# A nanobody against an Oscillibacter response regulator

A tyrosine on one of the target's helices offers a binder two things at once: an aromatic ring to pack against and a hydroxyl for hydrogen bonding. The target is a response regulator transcription factor from Oscillibacter, possibly just one domain of it, and the binder is a 125-residue nanobody. All structures and binding effects described here are model predictions, not experimental findings.

Target sequence: MLLRQLISSMSLELRQVTRSHIRQKTESIHLTARQRTILLRIAGGMTDRQIAADLHITQETVQYHKKNLYRQLDAENAVRAVVKALQLGLLSLEDLPV

Starting nanobody: QVQLQESGGGTVQPGGSLKLSCSAAPEYADDLLTMGWFRQAPGQEREFVAGIAFVKDKTYYADSVKGRFTISRDNAMNAVYLQMNSVKAEDTAVYYCAASERDSASWLREDLDYWGQGTQVTVSS

The predicted pose of the binder on its target:
């Protein structure tokens, strides 16, 4: 049995329920405008000092926002936060710095 | 537009207790760095009561309420509370929740960006 045939035999209902569950979870997780801005800077490789200077806030305030951002995404670090945001559709690959 | 929502106001006897709550809508809640309470009695200017600065986790109180009121925060509920104990007649006022996206401990009215619509607290026999 081809793997494609097995996937195709999954009921349309099951695939739609799975898609709806993912969409529902994504809609319950929300990044503020400031959190999204900081996450994009992190994905671009900026340090807390660079982010603080760019946004005209203290490094302690950047760290505060990162703590809330990582908690919101259930992420242990910057790499995990970016990956989880991509998986949840909160960021797209087109938004990331190359 | 997202607003602060107060609840818990009402009538209380002198010496009694009341708990006020305030929450911010989700799209702004995590960006707030300070939240607190102001009050305004008829014919008076709005005055600071209590506040929290979130980055350093510091609380602030007006002299008139120290030892009687406690401000606290619940990150899980995105809410700030004012526990009012040993209330007095002079505590009768409209209580306003206020917040800012700036990390400031000045507690000046003009330094707060967002305001609730107010909840009435009446201390009467």
């Amino acid at each position: 049995m081809l793997l494609r045939q097995l996937i195709s035999s999954m009921s349309l209902e099951l695939r739609q329920v799975t898609r709806s569950h993912i969409r529902q979870k994504t809609e319950s997780i929300h990044l503020t405008a400031r959190q999204r801005t900081i996450l994009l800077r992190i994905a671009g490789g900026m340090t807390d000092r660079q982010i603080a200077a760019d946004l005209h806030i203290t490094q302690e305030t950047v760290q505060y926002h990162k703590k809330n951002l990582y908690r919101q995404l259930d992420a242990e670090n910057a790499v995990r936060a970016v990956v989880k945001a991509l998986q949840l559709g909160l960021l797209s690959l087109e938004d990331l710095p190359v | 537009q997202v607003q602060l929502q107060e609840s818990g106001g009402g009538t209380v006897q002198p010496g009694g207790s009341l708990k006020l709550s305030c929450s911010a809508a989700p799209e702004y809640a995590d960006d707030l760095l300070t939240m607190g309470w102001f009050r305004q009695a008829p014919g008076q200017e709005r005055e600071f009561v209590a506040g929290i600065a979130f980055v350093k986790d510091k609380t602030y109180y007006a002299d008139s309420v120290k030892g009687r009121f406690t401000i606290s925060r619940d990150n899980a509920m995105n809410a700030v509370y004012l526990q009012m104990n040993s209330v007095k007649a002079e505590d009768t006022a409209v209580y306003y929740c206020a917040a800012s996206e700036r990390d400031s401990a000045s507690w000046l009215r003009e330094d707060l960006d967002y305001w609730g619509q107010g909840t009435q607290v009446t201390v009467s026999s």

Numbering runs sequentially along each chain rather than following an antibody scheme. The tyrosine is target Tyr64. Binder Leu33 in CDR1 and Phe54 and Val55 in CDR2 pack against it, while framework Arg73 hydrogen-bonds to it. Binder Val55 also touches target Glu60, which forms a salt bridge with binder Lys56. In CDR1, binder Glu27 rests on target His30, and binder Asp30 and Asp31 hydrogen-bond to target Gln35 and Thr32, respectively.

Each candidate carries several swaps and is compared with the template, the best design so far.

## 1. D30L+E110S

D30L+E110S is predicted to weaken binding greatly. Leucine cannot make binder Asp30's hydrogen bond to target Gln35, while Glu110 in CDR3 has no lasting contact to lose. The complex cannot be modelled reliably, and neither swap can be singled out.

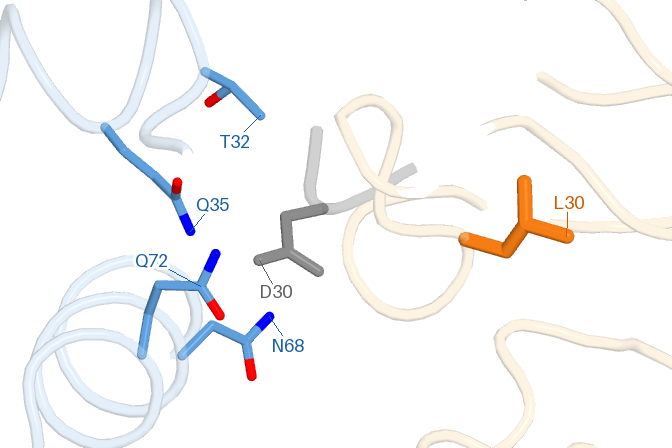
D30L is laid onto the template's pose near target Thr32, Gln35, Asn68 and Gln72, with the old side chain gray, the new one orange and target residues blue. Throughout, dashed lines are the polar contacts of just the one model drawn; the discussion ignores those that don't recur across predictions.

## 2. D30L+E101D

With D30L+E101D, predicted affinity decreases sharply. The same leucine now accompanies a shorter acid at binder position 101, a CDR3 site without steady target contact. Placement is again uncertain, so what the leucine touches is unknown.

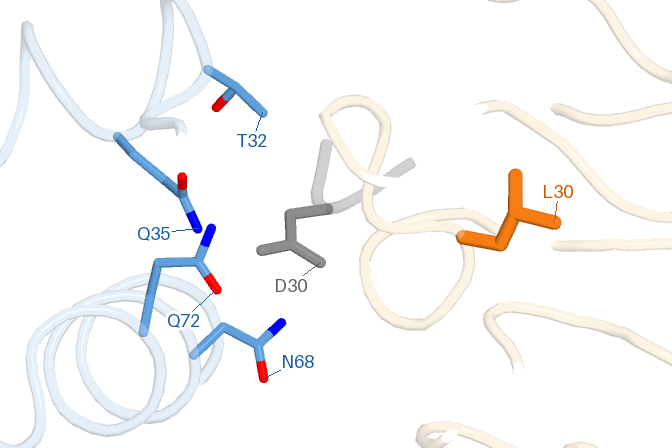
D30L is overlaid on the template's pose beside target Gln35, Asn68 and Gln72.

## 3. D31G+F54I

D31G+F54I comes out far behind in the prediction. Glycine removes the binder side chain that lies against target Thr32 and Arg34, and isoleucine replaces the ring packed on target Tyr64. Disturbing both patches may explain why no dependable arrangement emerges.

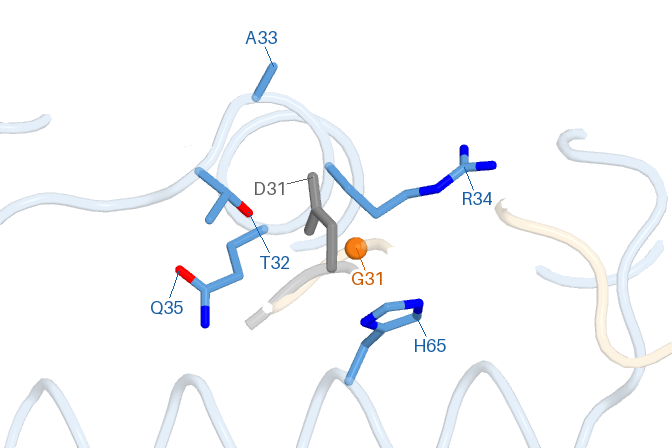
D31G is shown with target Thr32, Arg34 and Gln35.

## 4. E27S+L33S+V55L+K56N

E27S+L33S+V55L+K56N is predicted to destabilize the complex severely. The serines shorten binder side chains that touch target His30 and Tyr64, leucine adds bulk at 55, and neutral asparagine cannot form the salt bridge to target Glu60. With the docking unresolved, any of these could contribute.

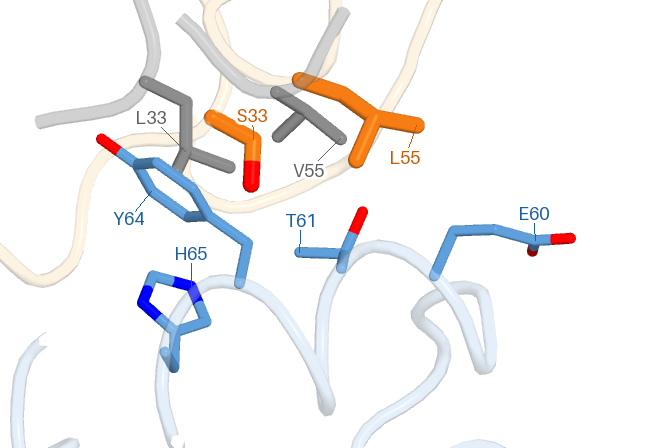
V55L and L33S appear near target Glu60, Thr61 and Tyr64.

## 5. D30Y+L32R

By the score, D30Y+L32R is far inferior. A bulky ring replaces the binder's partner for target Gln35, and a long cation replaces binder Leu32, which only grazes target Tyr64. CDR1 may struggle to accommodate them, but the model is too uncertain to tell.

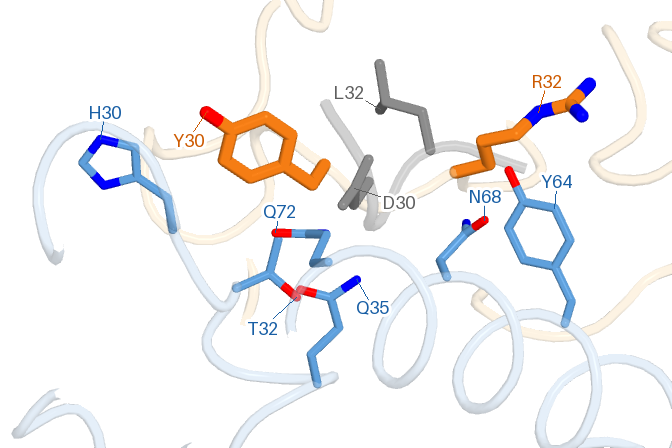
D30Y and L32R are drawn with target Gln35, Tyr64 and Asn68.

## 6. L33S+D103A

Predicted affinity decreases steeply with L33S+D103A, and the nanobody finds no clear placement. Binder Asp103 only brushes target Thr61, whereas binder Leu33 packs on target Tyr64. Losing that nonpolar cover is the likelier cause, though it is not tested alone.

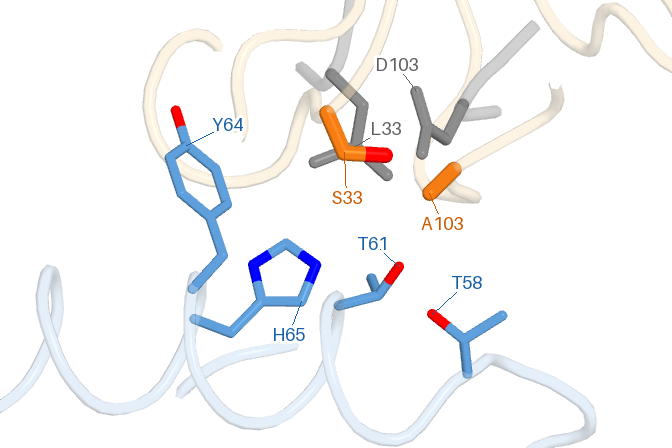
L33S and D103A are shown with target Thr61, Tyr64 and His65.

## 7. D30H+D31S

D30H+D31S comes out behind in the prediction. Binder His30 gives up the bond to target Gln35, but packs on target Gln72 and bonds through its backbone to target Asn68. Binder Leu33 gains contact with target His65. Binder Ser31 keeps the hydrogen bond to target Thr32 but loses target Arg34, perhaps because it is shorter than aspartate and uncharged.

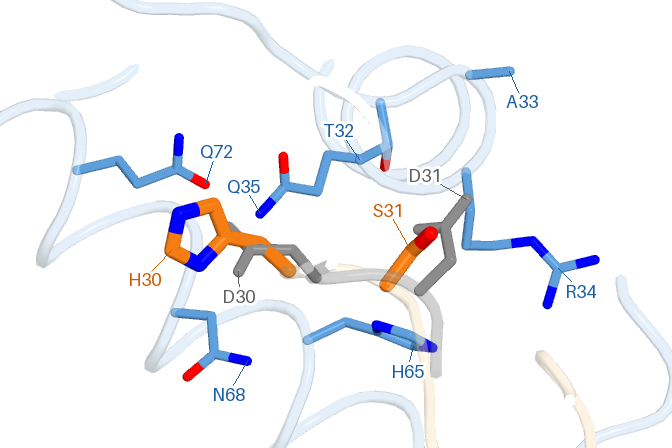
D30H and D31S sit among target Thr32, Arg34, Asn68 and Gln72.

## 8. D30L+T34I

D30L+T34I is predicted to strengthen binding and becomes the template. Binder Leu30 trades the hydrogen bond to target Gln35 for packing on target Gln72, whose methylene groups can support a nonpolar neighbor. Binder Val55 also gains contact with target Thr61.

Binder position 34 has no steady target contact before or after. Since D30L fares poorly in candidates 1 and 2, its partner swap evidently matters. Ile34 may support the loop's shape, but the gain belongs to the pair.

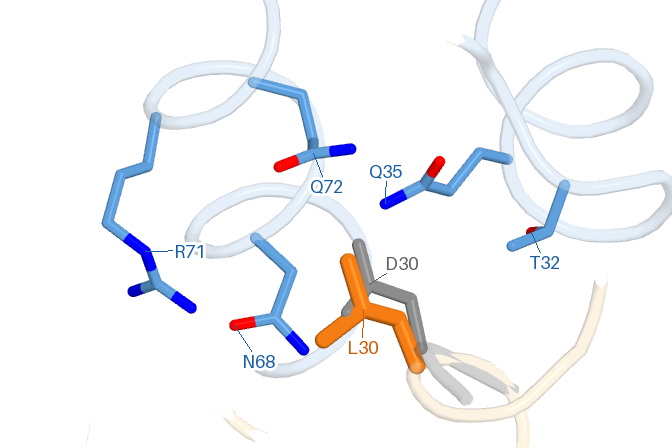
D30L is shown with target Gln35, Asn68, Arg71 and Gln72.

## 9. L30I+F54E

L30I+F54E is predicted to weaken binding drastically, leaving the orientation undetermined. Isoleucine branches closer to the backbone than the leucine resting on target Gln72. Glutamate puts a charge where binder Phe54 meets target Tyr64, probably a poor substitute for nonpolar packing.

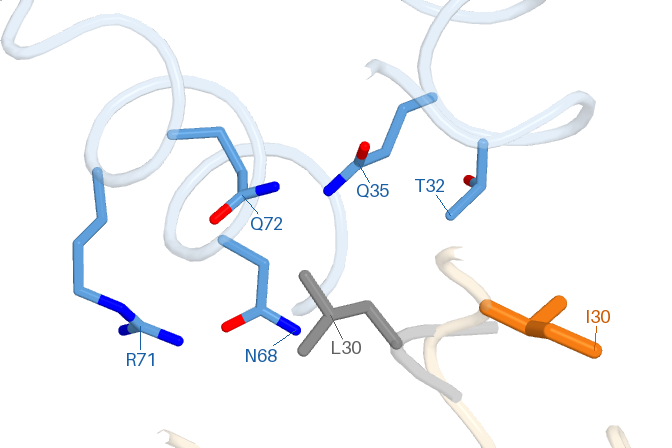
L30I is laid onto the template's pose near target Asn68, Arg71 and Gln72.

## 10. L30T+D31N

L30T+D31N is much inferior by the score and yields no trustworthy structure. Threonine offers less reach toward target Gln72. In the template, binder Asp31 hydrogen-bonds to both target Thr32 and the backbone of target Arg34. Asparagine keeps its shape but loses the charge, which may weaken those bonds.

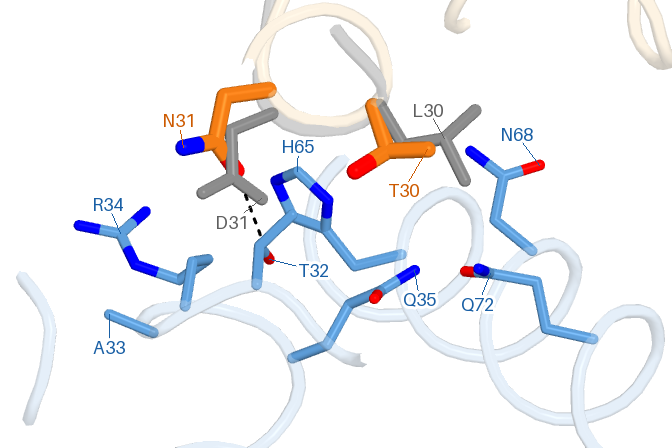
L30T and D31N appear with target Thr32, Arg34 and Gln72.

## 11. A105D+W107F+L108S+R109E

Predicted affinity increases with A105D+W107F+L108S+R109E, and these swaps join the template. None of the four CDR3 positions holds a steady target contact, before or after. Binder Lys56 even loses its packing and salt bridge with target Glu60, so that pairing appears dispensable here.

The contacts do not explain the gain. CDR3 becomes more acidic and less hydrophobic, which might alter its shape or suit the arginine-rich target.

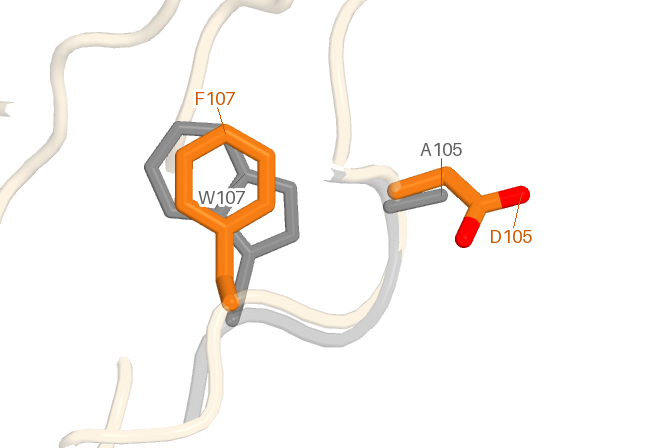
A105D and W107F are shown, with no target residue close enough to draw.

## 12. P26D+Y28H+L30H+V55Q

P26D+Y28H+L30H+V55Q is predicted to destabilize the complex greatly. Binder Pro26 and Tyr28 only skim the area around target Thr32, though proline may restrain CDR1. The other swaps put polar groups where the template packs on target Gln72 and Tyr64. No reliable model shows which change matters.

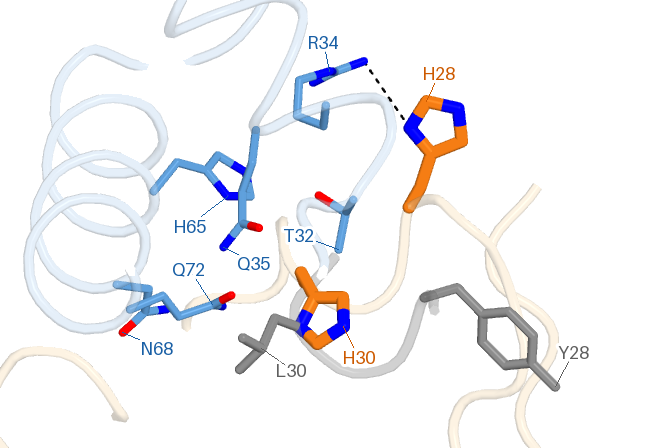
L30H and Y28H are drawn with target Thr32, Gln35 and Gln72.

## 13. D31F+L33W+F54M+V55M

In the prediction, D31F+L33W+F54M+V55M comes out far behind, with no settled binding position. Phenylalanine cannot reproduce binder Asp31's hydrogen bonds, and the other swaps reshape the cluster around target Tyr64. That cluster stays hydrophobic, but its fit may suffer.

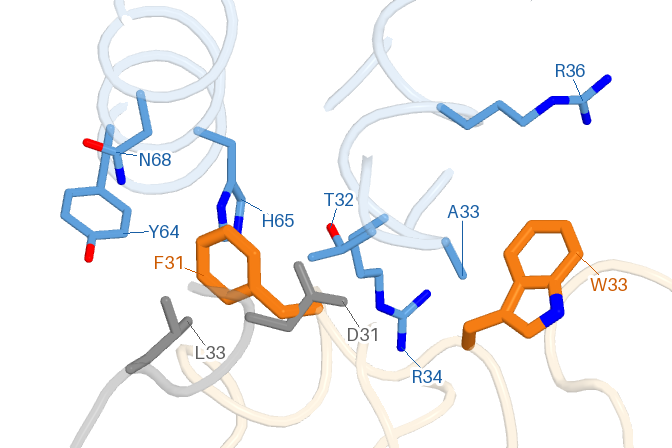
D31F and L33W are shown near target Thr32, Arg34 and Tyr64.

## 14. P26I+Y28D+L30K+V55A

P26I+Y28D+L30K+V55A brings a large decrease in predicted affinity. Binder Lys30 packs on target Thr32 and Gln72 and hydrogen-bonds to target Gln72 and the backbone of target His30. However, binder positions 26 and 28 lose their light contacts, and the small Ala55 keeps target Tyr64 but loses Glu60 and Thr61. The new bonds apparently do not compensate.

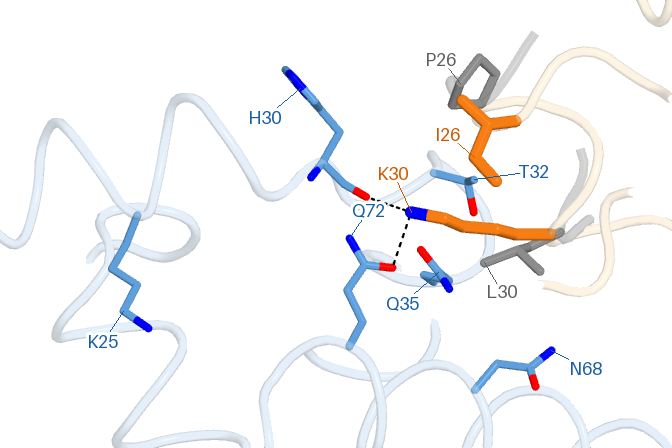
L30K and P26I appear with target His30, Thr32 and Gln72.

## 15. L30N+D31T+F54V+V55W

L30N+D31T+F54V+V55W is predicted to weaken binding severely. CDR1 loses the leucine on target Gln72 and the carboxylate beside target Arg34. In CDR2, the large and small side chains effectively trade places at target Tyr64. Both patches change, and the model cannot place the nanobody with confidence.

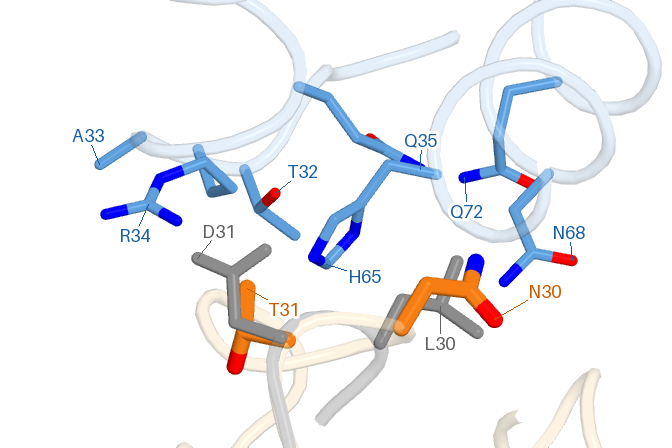
L30N and D31T are overlaid on the template's pose near target Thr32, Arg34 and Gln72.

## 16. L30D+L32I+K56S+S106A

The score makes L30D+L32I+K56S+S106A far inferior. Restored binder Asp30 stops packing on target Gln72, but hydrogen-bonds to target Gln35, meets target Asn68 through packing and a backbone bond, and forms a salt bridge with target Arg71. Binder Ile32 still grazes target Tyr64, and positions 56 and 106 remain without steady contacts. These contacts do not readily explain the drop, although polar groups pay a cost for leaving water.

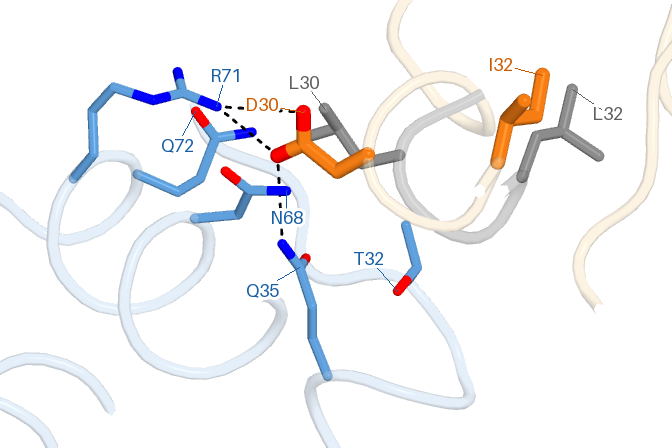
L30D and L32I are shown with target Gln35, Asn68 and Arg71.

## 17. L32I+F54N

With L32I+F54N, predicted affinity decreases greatly. Binder Ile32 stays at the edge of target Tyr64, and binder Asn54 still packs on it, but the nanobody shifts. Binder Asp31 gains target His65, while binder Leu30 loses target Gln72. A small amide may seat the binder less well than a ring, though L32I also appears in the previous candidate and could contribute.

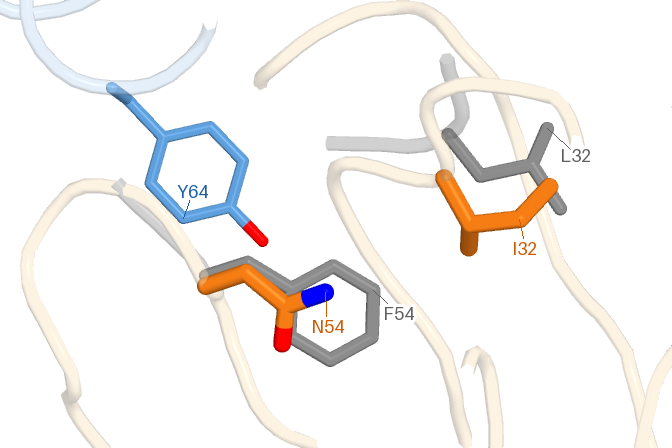
F54N and L32I are drawn beside target Tyr64.

## 18. A29S+L30D+E110S+D111N

A29S+L30D+E110S+D111N is predicted to destabilize the complex. Binder positions 29, 110 and 111 have no lasting target contacts either way. In place of leucine's packing, binder Asp30 hydrogen-bonds to target Gln35 and Gln72, rests on target Asn68 and pairs with target Arg71. As in candidate 16, a richer polar network does not bring a better prediction.

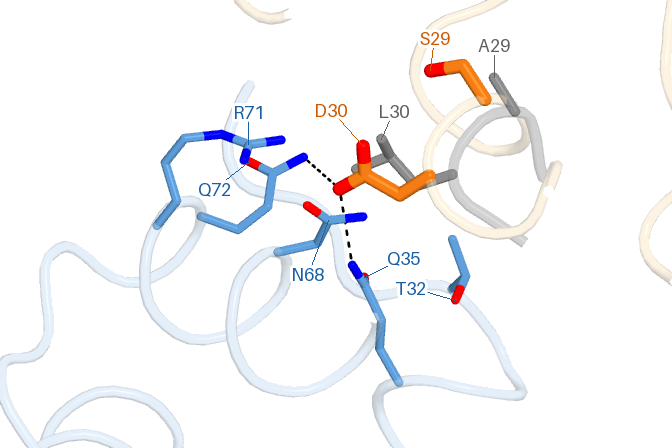
L30D and A29S appear with target Gln35, Arg71 and Gln72.

## 19. Y28L+D31S

Y28L+D31S comes out far behind in the prediction. Binder Leu28 loses tyrosine's faint contact with target Thr32. Binder Ser31 still packs on that threonine, but the hydrogen bonds and the contact with target Arg34 are gone. This echoes candidate 7 and suggests that serine cannot fill aspartate's role.

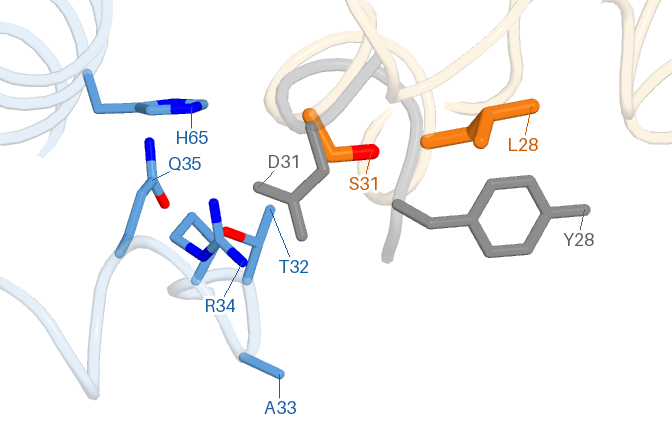
D31S and Y28L are shown with target Thr32, Arg34 and Gln35.

## What the target wants from a binder

The best design is candidate 11, carrying D30L+T34I+A105D+W107F+L108S+R109E. It comes out far ahead of the start in the prediction, and its modelled interface is moderately confident.

Final nanobody: QVQLQESGGGTVQPGGSLKLSCSAAPEYALDLLIMGWFRQAPGQEREFVAGIAFVKDKTYYADSVKGRFTISRDNAMNAVYLQMNSVKAEDTAVYYCAASERDSDSFSEEDLDYWGQGTQVTVSS

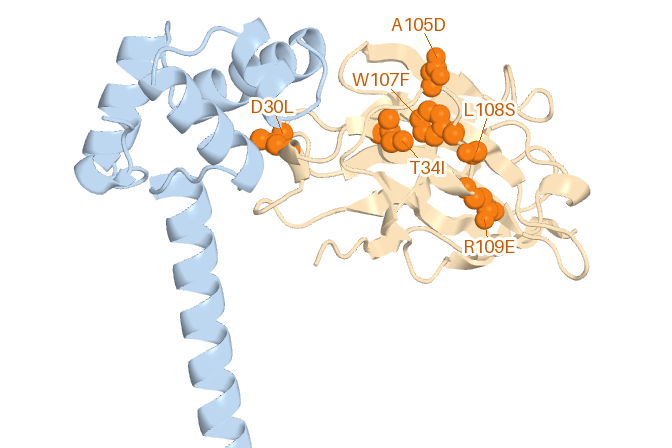
The whole final complex shows the target in pale blue, the binder in pale orange and side chains that differ from the start as orange spheres.

The predictions favor a nonpolar cluster around target Tyr64: leucine at binder position 33, an aromatic ring at 54 and a compact valine at 55, which also reaches target Glu60 and Thr61. Binder Arg73 adds a hydrogen bond to the tyrosine but is never varied.

At target Thr32 and Arg34, they favor the short carboxylate of binder Asp31, and every candidate that replaces it falls behind. At target Gln72, they favor binder Leu30 when accompanied by Ile34. They also favor the more acidic CDR3, for reasons the contacts leave open.

Because swaps always come in groups, these preferences are inferences. The predictions argue against neutralizing binder position 31, resizing or adding polarity to the cluster on target Tyr64, and assuming that extra hydrogen bonds or salt bridges at binder position 30 will improve a design.